# Mutating a nanobody against the toxin HigB-2

The nanobody covers a surface of HigB-2, a toxin from Endozoicomonadaceae, where the N-terminal strand lies beside the C-terminal helix. The strand offers backbone hydrogen bonds, and both elements carry a mix of hydrophobic and acidic side chains.

Target sequence: MEFVEASIFTKIITQLMSDDDYRAMQEAMIAQPDIGSVIKATGGLRKFRWKLGDSGKRGGVRTIYYWQVSEETFYMLYAYTKNRQKDLTSAEKKVLSELAREFCNE

Starting nanobody: QVQLQESGGGLVQPGGSLRLSCAASGYIRRNSKLNWVRQAPGEGREWVSGIRVGDGTTYYADSVKGRFTIARDNVKNTLYLLMDSLKSDDTAVYYCARTVKSRTTGIEIYYWGQGTQVTVSS

The two are predicted to dock like this:
């Protein structure tokens, strides 16, 4: 299973978690590639919440990804916390969907 | 699917030299950049050098200019980093990375290699 990262995702995730925490998240995704739920009207973008240690007040990290099954590849597109953002905007959904379509030719 | 595998890391004395290799398997799009990025213990990732696939233009971080040389063998599909005059603060894991800029969004996508350890012993 391969992890491919959008530049904005890499910047955000390195600010939000340690390399060890990110590796644990990656291992969980490998164990359950369809983790979380599909975001409607995005062409298959998925969202899940990843909790950091026992720091319950933060609420965890929402991770937006696309799972390209035929290439066994996760496209790590965006991340945010609920303190910064309640949900994806329509503009963000459009941009991330276009990004996924461009790099996934199925 | 492009996979990247680095090799050539090791232990070297200050002032020494190493050559890193990054074997790429699969098709590399012409709008790609190939990069070396390093990560020292306890630090974030630092971009070191890059080469634009389309025209071969090379780029270097100020910290390595004059000491490091990036090169690509298009026939073997292999990226090299020739490191001279190594210093202790060059100690890091060195990653090969391919980046592609989205035509529709402008967002860059990173394809990371596995990394190779370089240790400059003082």
């Amino acid at each position: 299973m391969e992890f491919v990262e959008a530049s904005i995702f890499t910047k955000i995730i390195t600010q939000l978690m340690s390399d060890d925490d990110y590796r644990a998240m990656q291992e969980a995704m490998i164990a359950q590639p369809d983790i979380g739920s599909v975001i409607k009207a995005t062409g298959g973008l998925r969202k899940f919440r990843w909790k950091l240690g026992d720091s319950g007040k933060r609420g965890g990290v929402r991770t937006i990804y696309y799972w390209q099954v035929s290439e066994e590849t996760f496209y790590m597109l965006y991340a945010y916390t609920k303190n910064r953002q309640k949900d994806l905007t329509s503009a963000e959904k459009k941009v991330l969907s276009e990004l996924a379509r461009e790099f996934c030719n199925e | 699917q492009v996979q990247l595998q680095e090799s050539g890391g090791g232990l070297v004395q200050p002032g020494g030299s190493l050559r890193l290799s990054c074997a790429a398997s699969g098709y590399i799009r012409r709008n790609s950049k190939l990069n070396w990025v390093r990560q020292a213990p306890g630090e974030g990732r630092e971009w070191v050098s890059g080469i634009r696939v389309g025209d071969g233009t090379t780029y270097y971080a100020d910290s390595v200019k004059g000491r490091f040389t990036i090169a690509r063998d298009n026939v073997k599909n292999t990226l090299y980093l020739l490191m001279d005059s190594l210093k202790s603060d060059d100690t890091a894991v060195y990653y090969c990375a391919r980046t592609v800029k989205s035509r529709t969004t402008g967002i860059e996508i990173y394809y990371w290699g596995q990394g190779t350890q370089v240790t400059v012993s003082s």

Numbering runs sequentially along each chain and follows no antibody scheme. Every verdict on binding, like every structure, comes from computation rather than measurement.

At the start, the binder's CDR3 loop pairs its backbone at E108 and Y110 with target S7 and E5. Binder V100, T105, I107, I109 and Y111 rest against hydrophobic residues of the strand and helix, while binder S102, R103 and T104 hydrogen-bond to target E102. Outside this loop, binder R29 meets target F103, binder W112 lies against target E5, and binder Q39 hydrogen-bonds to target D19.

Each variant is made from, and compared with, the best design so far, called the parent sequence.

## Y111I

Y111I against HigB-2 is predicted to be strongly unfavorable. Binder Y111, at the end of CDR3, rests on target V4, whereas the isoleucine variant cannot be placed reliably on the target. A shorter, branched side chain may be unable to cover the strand as the tyrosine does.

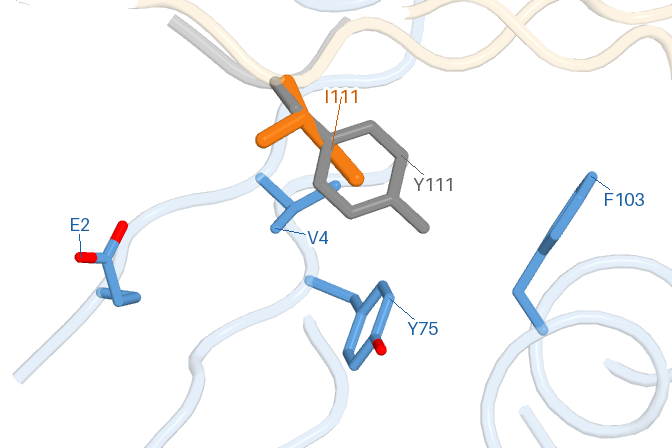
Binder Y111I near target E2, V4, Y75 and F103, with the old side chain gray, the new one orange and target residues blue. Throughout, dashed lines are the polar contacts of just the one model drawn; some don't hold up in repeat predictions, and the text doesn't count them.

## S102I/T104Y/I109L

In the modelled complex, S102I/T104Y/I109L sharply reduces affinity. In the parent sequence, binder S102 and T104 hydrogen-bond to target E102, and binder I109 sits against target A6, L99 and F103. The variant has no convincing bound arrangement. Replacing small hydroxyl residues beside a carboxylate is a plausible cost, but the mutations cannot be judged separately.

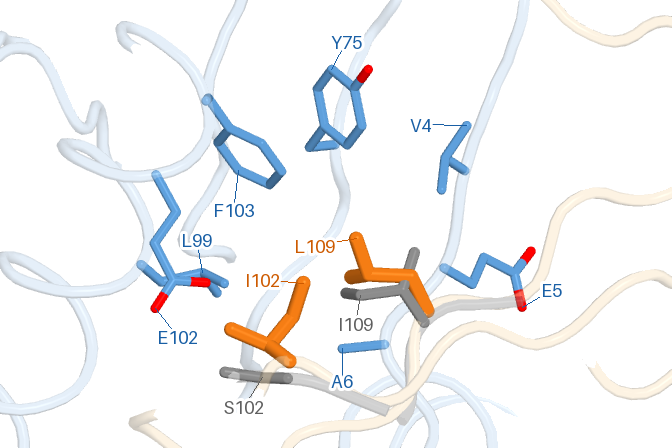
Binder I109L and S102I with target A6, L99, E102 and F103.

## V100F/S102R/T104Y

The V100F/S102R/T104Y variant is predicted to bind far more weakly than the parent sequence. Binder V100 and S102 normally lie against target F103, with binder S102 and T104 bonding to target E102. Each replacement is much larger, so crowding against the helix could explain why no dependable complex emerges.

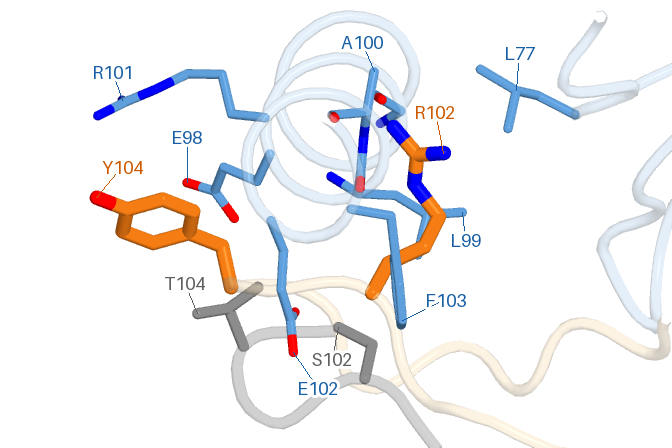
Binder T104Y and S102R, overlaid on the parent's pose, near target E98, L99, E102 and F103.

## T99S/K101R

If the binder undergoes T99S/K101R, its complex is expected to form more readily. Binder position 99 has no lasting target contact as either threonine or serine. Binder K101 only grazes target E102, and the arginine replacing it makes no consistent contact. The contacts do not explain the gain, though these conservative mutations might influence the shape of CDR3. This variant becomes the parent sequence.

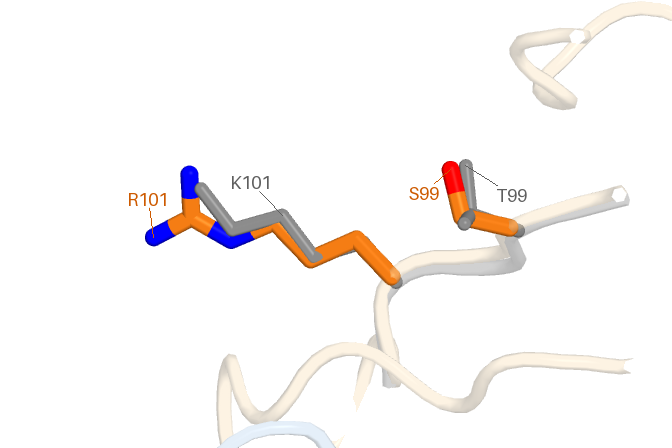
Binder K101R and T99S, with no target residue near enough to be drawn.

## E108L

When E108L is introduced, the predicted complex is weaker. Binder E108 hydrogen-bonds to target S7 through its backbone, and leucine preserves that bonding, so no lost contact accounts for the decline. One possibility is that this side chain faces water, where an acidic group is better suited than a hydrocarbon. The parent sequence keeps its glutamate.

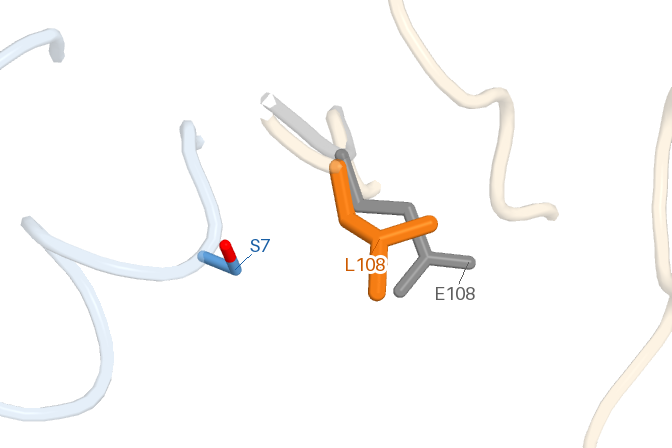
Binder E108L beside target S7.

## S102D/I107Y/Y111F

The prediction for S102D/I107Y/Y111F is strongly unfavorable. Before mutation, binder S102 bonds to target E102, binder I107 touches target L99, and binder Y111 covers target V4. Afterward, the binder's placement is uncertain. Aspartate may be repelled by the target glutamate, although added bulk at binder 107 or the missing hydroxyl at binder 111 could also matter.

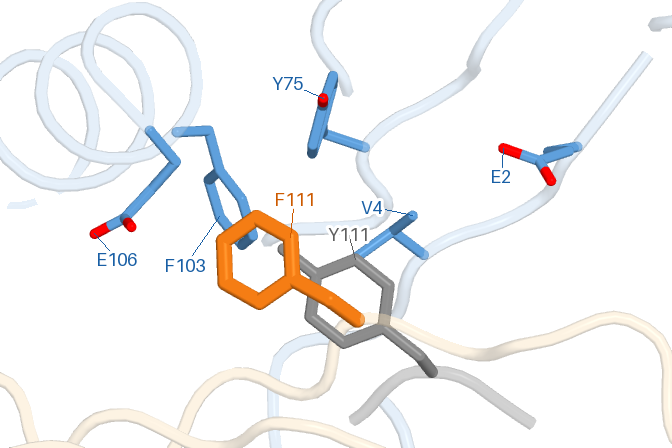
Binder Y111F with target E2, V4, Y75, F103 and E106.

## S102V

For the binder in complex with HigB-2, S102V greatly lowers computed affinity. Binder S102 both hydrogen-bonds to target E102 and nestles against target F103, and with valine no reliable binding mode is found. This mutation isolates the position. Valine removes the hydroxyl and adds a branch, suggesting that the site needs a hydrogen-bond donor, a very small side chain, or both.

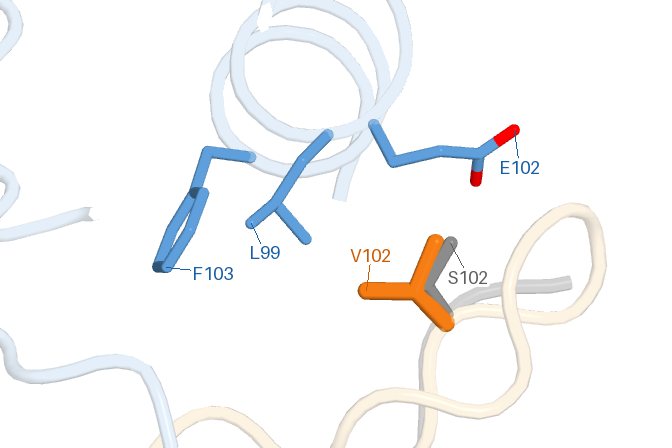
Binder S102V beside target L99, E102 and F103.

## R29E/S102N

With R29E/S102N, the binder is expected to bind much more weakly than the parent sequence. Binder R29, in CDR1, only brushes target F103 and E106, while binder S102 sits against target E102 and F103. The variant finds no well-defined position. Asparagine can donate hydrogen bonds but may be too large, and the new glutamate may be unwelcome near target E106.

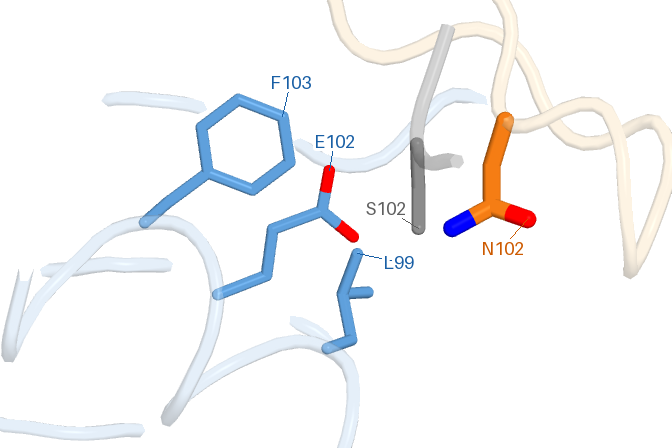
Binder S102N, overlaid on the parent's pose, with target L99, E102 and F103.

## T105K/I109T

After T105K/I109T, the complex is predicted to form far less readily. In the parent sequence, binder T105 lies along target V95, E98 and L99, and binder I109 bridges target A6, L99 and F103. No trustworthy placement remains. Both mutations make a largely hydrophobic contact more polar, which may be the cause, though neither is tested alone.

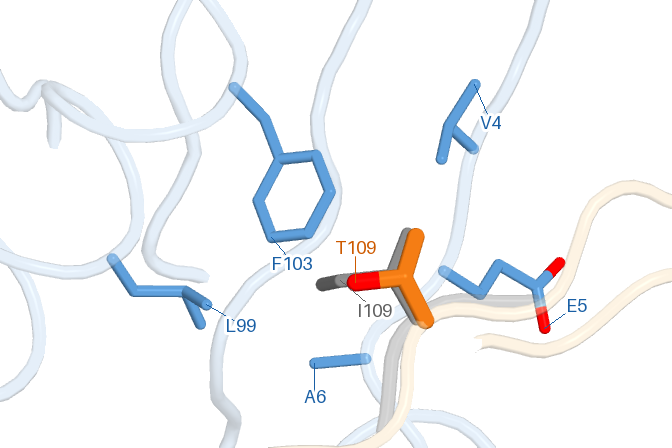
Binder I109T, overlaid on the parent's pose, with target V4, E5, A6, L99 and F103.

## I107W/Y111M

Introducing I107W/Y111M makes the modelled complex much weaker. Binder I107 and Y111 ordinarily meet target L99 and V4, respectively, but the variant's contacts are too uncertain to describe. Tryptophan may overfill its site. Losing the tyrosine may also be enough, as Y111I suggests.

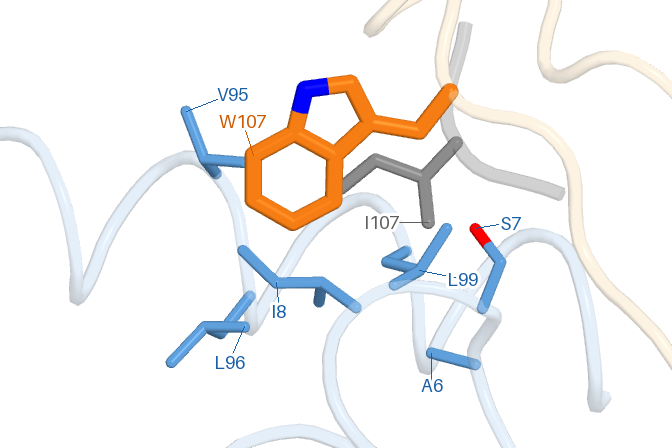
Binder I107W among target A6, S7, I8, V95, L96 and L99.

## R29P

R29P against HigB-2 is predicted to be favorable. Binder R29 makes only glancing contact with target F103 and E106, and proline has no persistent partner, so no new contact explains the improvement. Proline restricts the backbone and might steady CDR1 in a useful shape. The mutation joins T99S/K101R in the parent sequence.

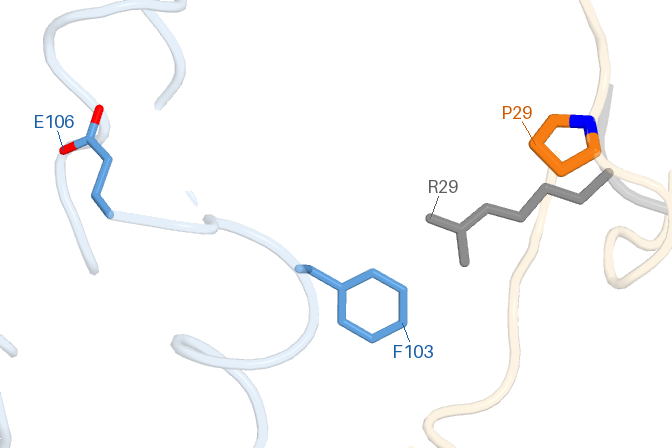
Binder R29P near target F103 and E106.

## R101L/S102T

The R101L/S102T variant brings a large loss of predicted affinity. In the current parent sequence, binder R101 skims target E102 and F103, while binder S102 engages them directly. The variant cannot be positioned with confidence. Threonine keeps a hydroxyl, so its extra methyl may be too much for the site, but the leucine could share the blame.

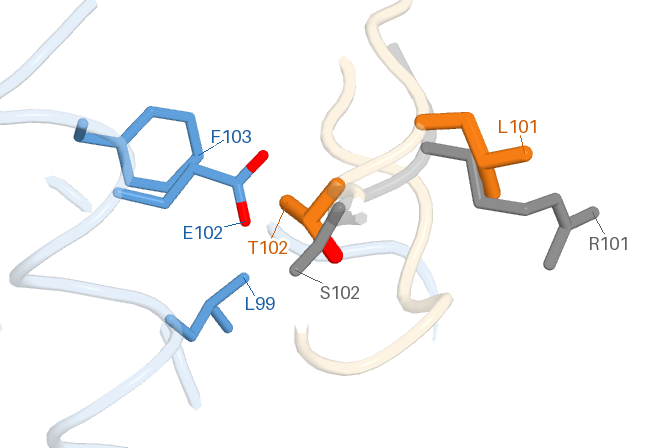
Binder S102T and R101L with target L99, E102 and F103.

## V100Y/E108R/Y111L

A binder carrying V100Y/E108R/Y111L is computed to bind far more weakly than the parent sequence. The original binder residues contact target F103, S7 and V4, respectively, and no credible complex remains once they change. Extra bulk, a reversed charge and a lost tyrosine are all possible causes.

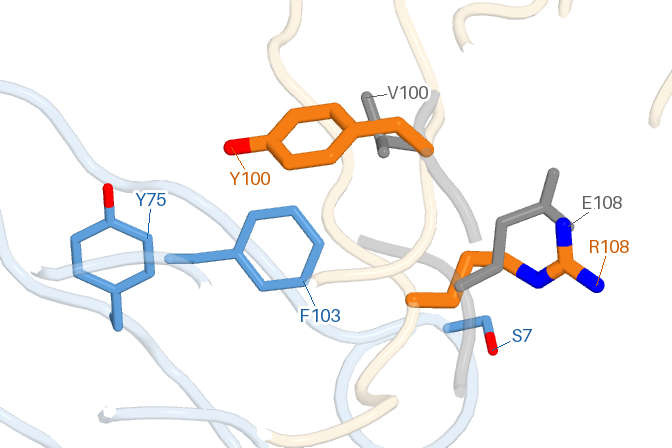
Binder E108R and V100Y, overlaid on the parent's pose, with target S7, Y75 and F103.

## Y110R

If the binder undergoes Y110R, its complex is expected to form much less readily. Binder Y110 pairs its backbone with that of target E5 and leans on target S7. Arginine has the same backbone groups, yet the variant has no settled placement. The aromatic ring may help hold this stretch against the target strand in a way that a flexible, charged chain cannot.

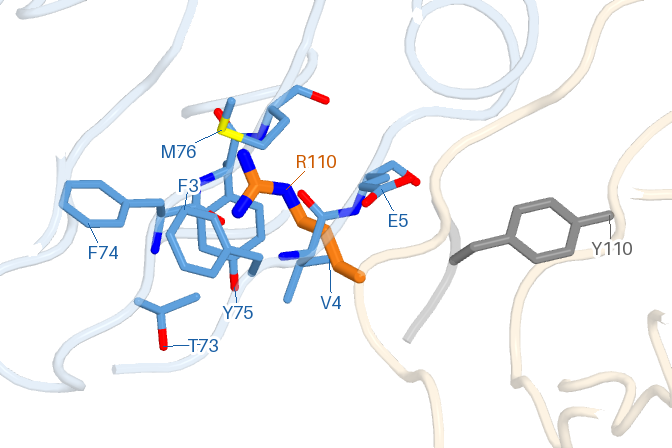
Binder Y110R, overlaid on the parent's pose, near target F3, V4, E5, T73 and Y75.

## R30G/E108D/I109M

When R30G/E108D/I109M is introduced, the predicted complex is tighter. Binder M109 keeps the isoleucine's contacts with target A6, L99 and F103 and also reaches target V4 and E5. Binder D108 stays acidic and retains the backbone pairing with target S7, though a further hydrogen bond to that serine disappears. Binder position 30 has no regular contact before or after.

Flexible methionine may fill the space between strand and helix better, but its contribution is not isolated. All three mutations pass into the parent sequence.

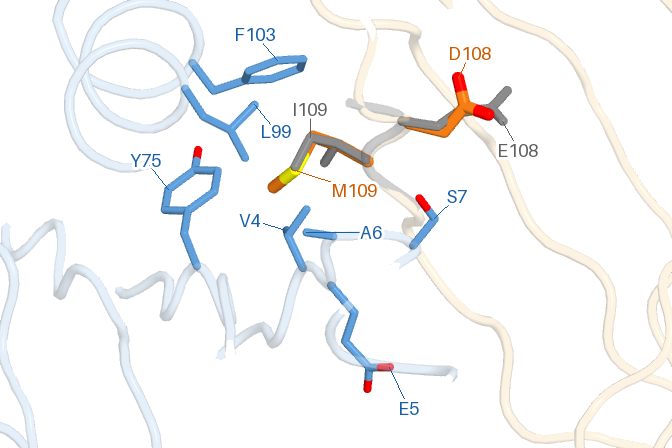
Binder I109M and E108D with target V4, E5, A6, S7, L99 and F103.

## R103G/I107L

The computed effect of R103G/I107L is strongly unfavorable. Binder R103 bonds to target E102 through its backbone, and binder I107 fits against target A6 and L99. The variant yields no clear bound structure. Glycine may loosen the turn around the target glutamate, or leucine's different branching may spoil the fit.

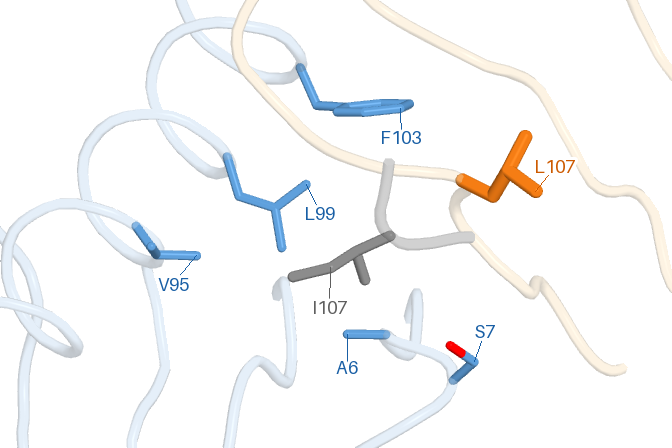
Binder I107L, overlaid on the parent's pose, with target A6, S7, V95, L99 and F103.

## V100R/M109F/Y110F

In complex with HigB-2, V100R/M109F/Y110F greatly reduces predicted affinity. Binder R100 still touches target F103, and binder F110 keeps the contacts with target E5 and S7. Binder F109 adds target Y75 and L77 to the methionine's partners, and binder D108 gains a backbone hydrogen bond to target S7.

However, binder T104 loses its backbone bond to target E102, and binder T105 leaves target V95 and E98. The larger side chains may lever the loop off the helix, outweighing the new contacts.

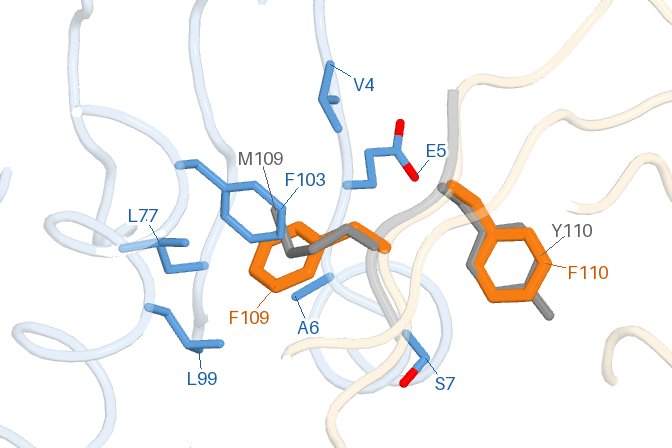
Binder M109F and Y110F with target V4, E5, A6, S7, L77, L99 and F103.

## T104Y/I107F/Y111M

The T104Y/I107F/Y111M variant is predicted to bind much more weakly than the parent sequence. Binder Y104 lies against target E102 without the threonine's hydrogen bonds. Binder F107 keeps target L99 but trades target A6 for I8 and V95. Binder M111 gives up target V4 and merely grazes target E2 and F3. The new packing apparently cannot repay these losses.

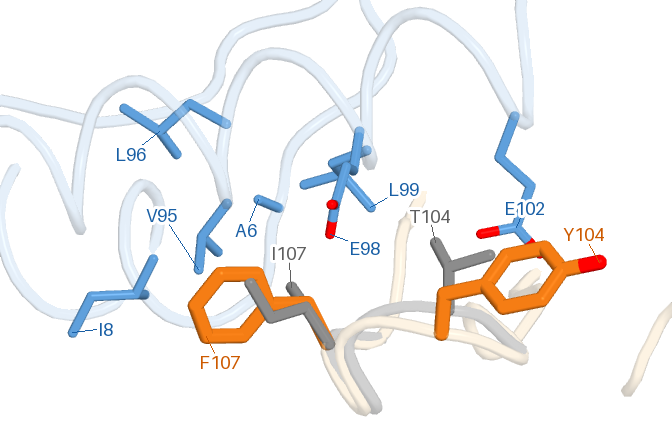
Binder I107F and T104Y with target A6, I8, V95, L99 and E102.

## The resulting design

The best design carries R29P/R30G/T99S/K101R/E108D/I109M. It is predicted to bind far better than the starting nanobody, and its interface is modelled with confidence.

Final sequence: QVQLQESGGGLVQPGGSLRLSCAASGYIPGNSKLNWVRQAPGEGREWVSGIRVGDGTTYYADSVKGRFTIARDNVKNTLYLLMDSLKSDDTAVYYCARSVRSRTTGIDMYYWGQGTQVTVSS

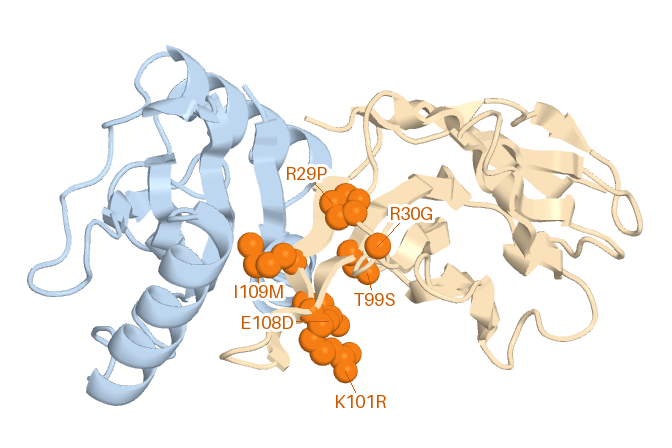
The whole final complex, with the target pale blue, the binder pale orange and side chains that differ from the start as orange spheres.

## What HigB-2 wants from a binder

The predictions favor a CDR3 that holds strand and helix together. At the helix, they favor small hydroxyl residues, binder S102 and T104, which join the backbone of binder R103 in bonding to target E102. Every variant replacing that serine fares far worse, although only valine is tested alone.

Over target A6, V95, L99 and F103, the predictions prefer moderately sized side chains: binder V100, T105, I107 and M109. Along the strand, they favor an acidic residue at binder 108 and tyrosine at binder 110, backbone-paired with target S7 and E5, followed by binder Y111 on target V4 and binder W112 on target E5. Binder positions 29, 30, 99 and 101 make little contact, yet change in the improved variants.

The predictions argue against replacing binder S102, Y110 or Y111, and against leucine at binder 108. With less certainty, because the mutations come in combination, they also discourage aromatic bulk at binder 100, 104, 107 and 109, and charge at binder 100 and 105.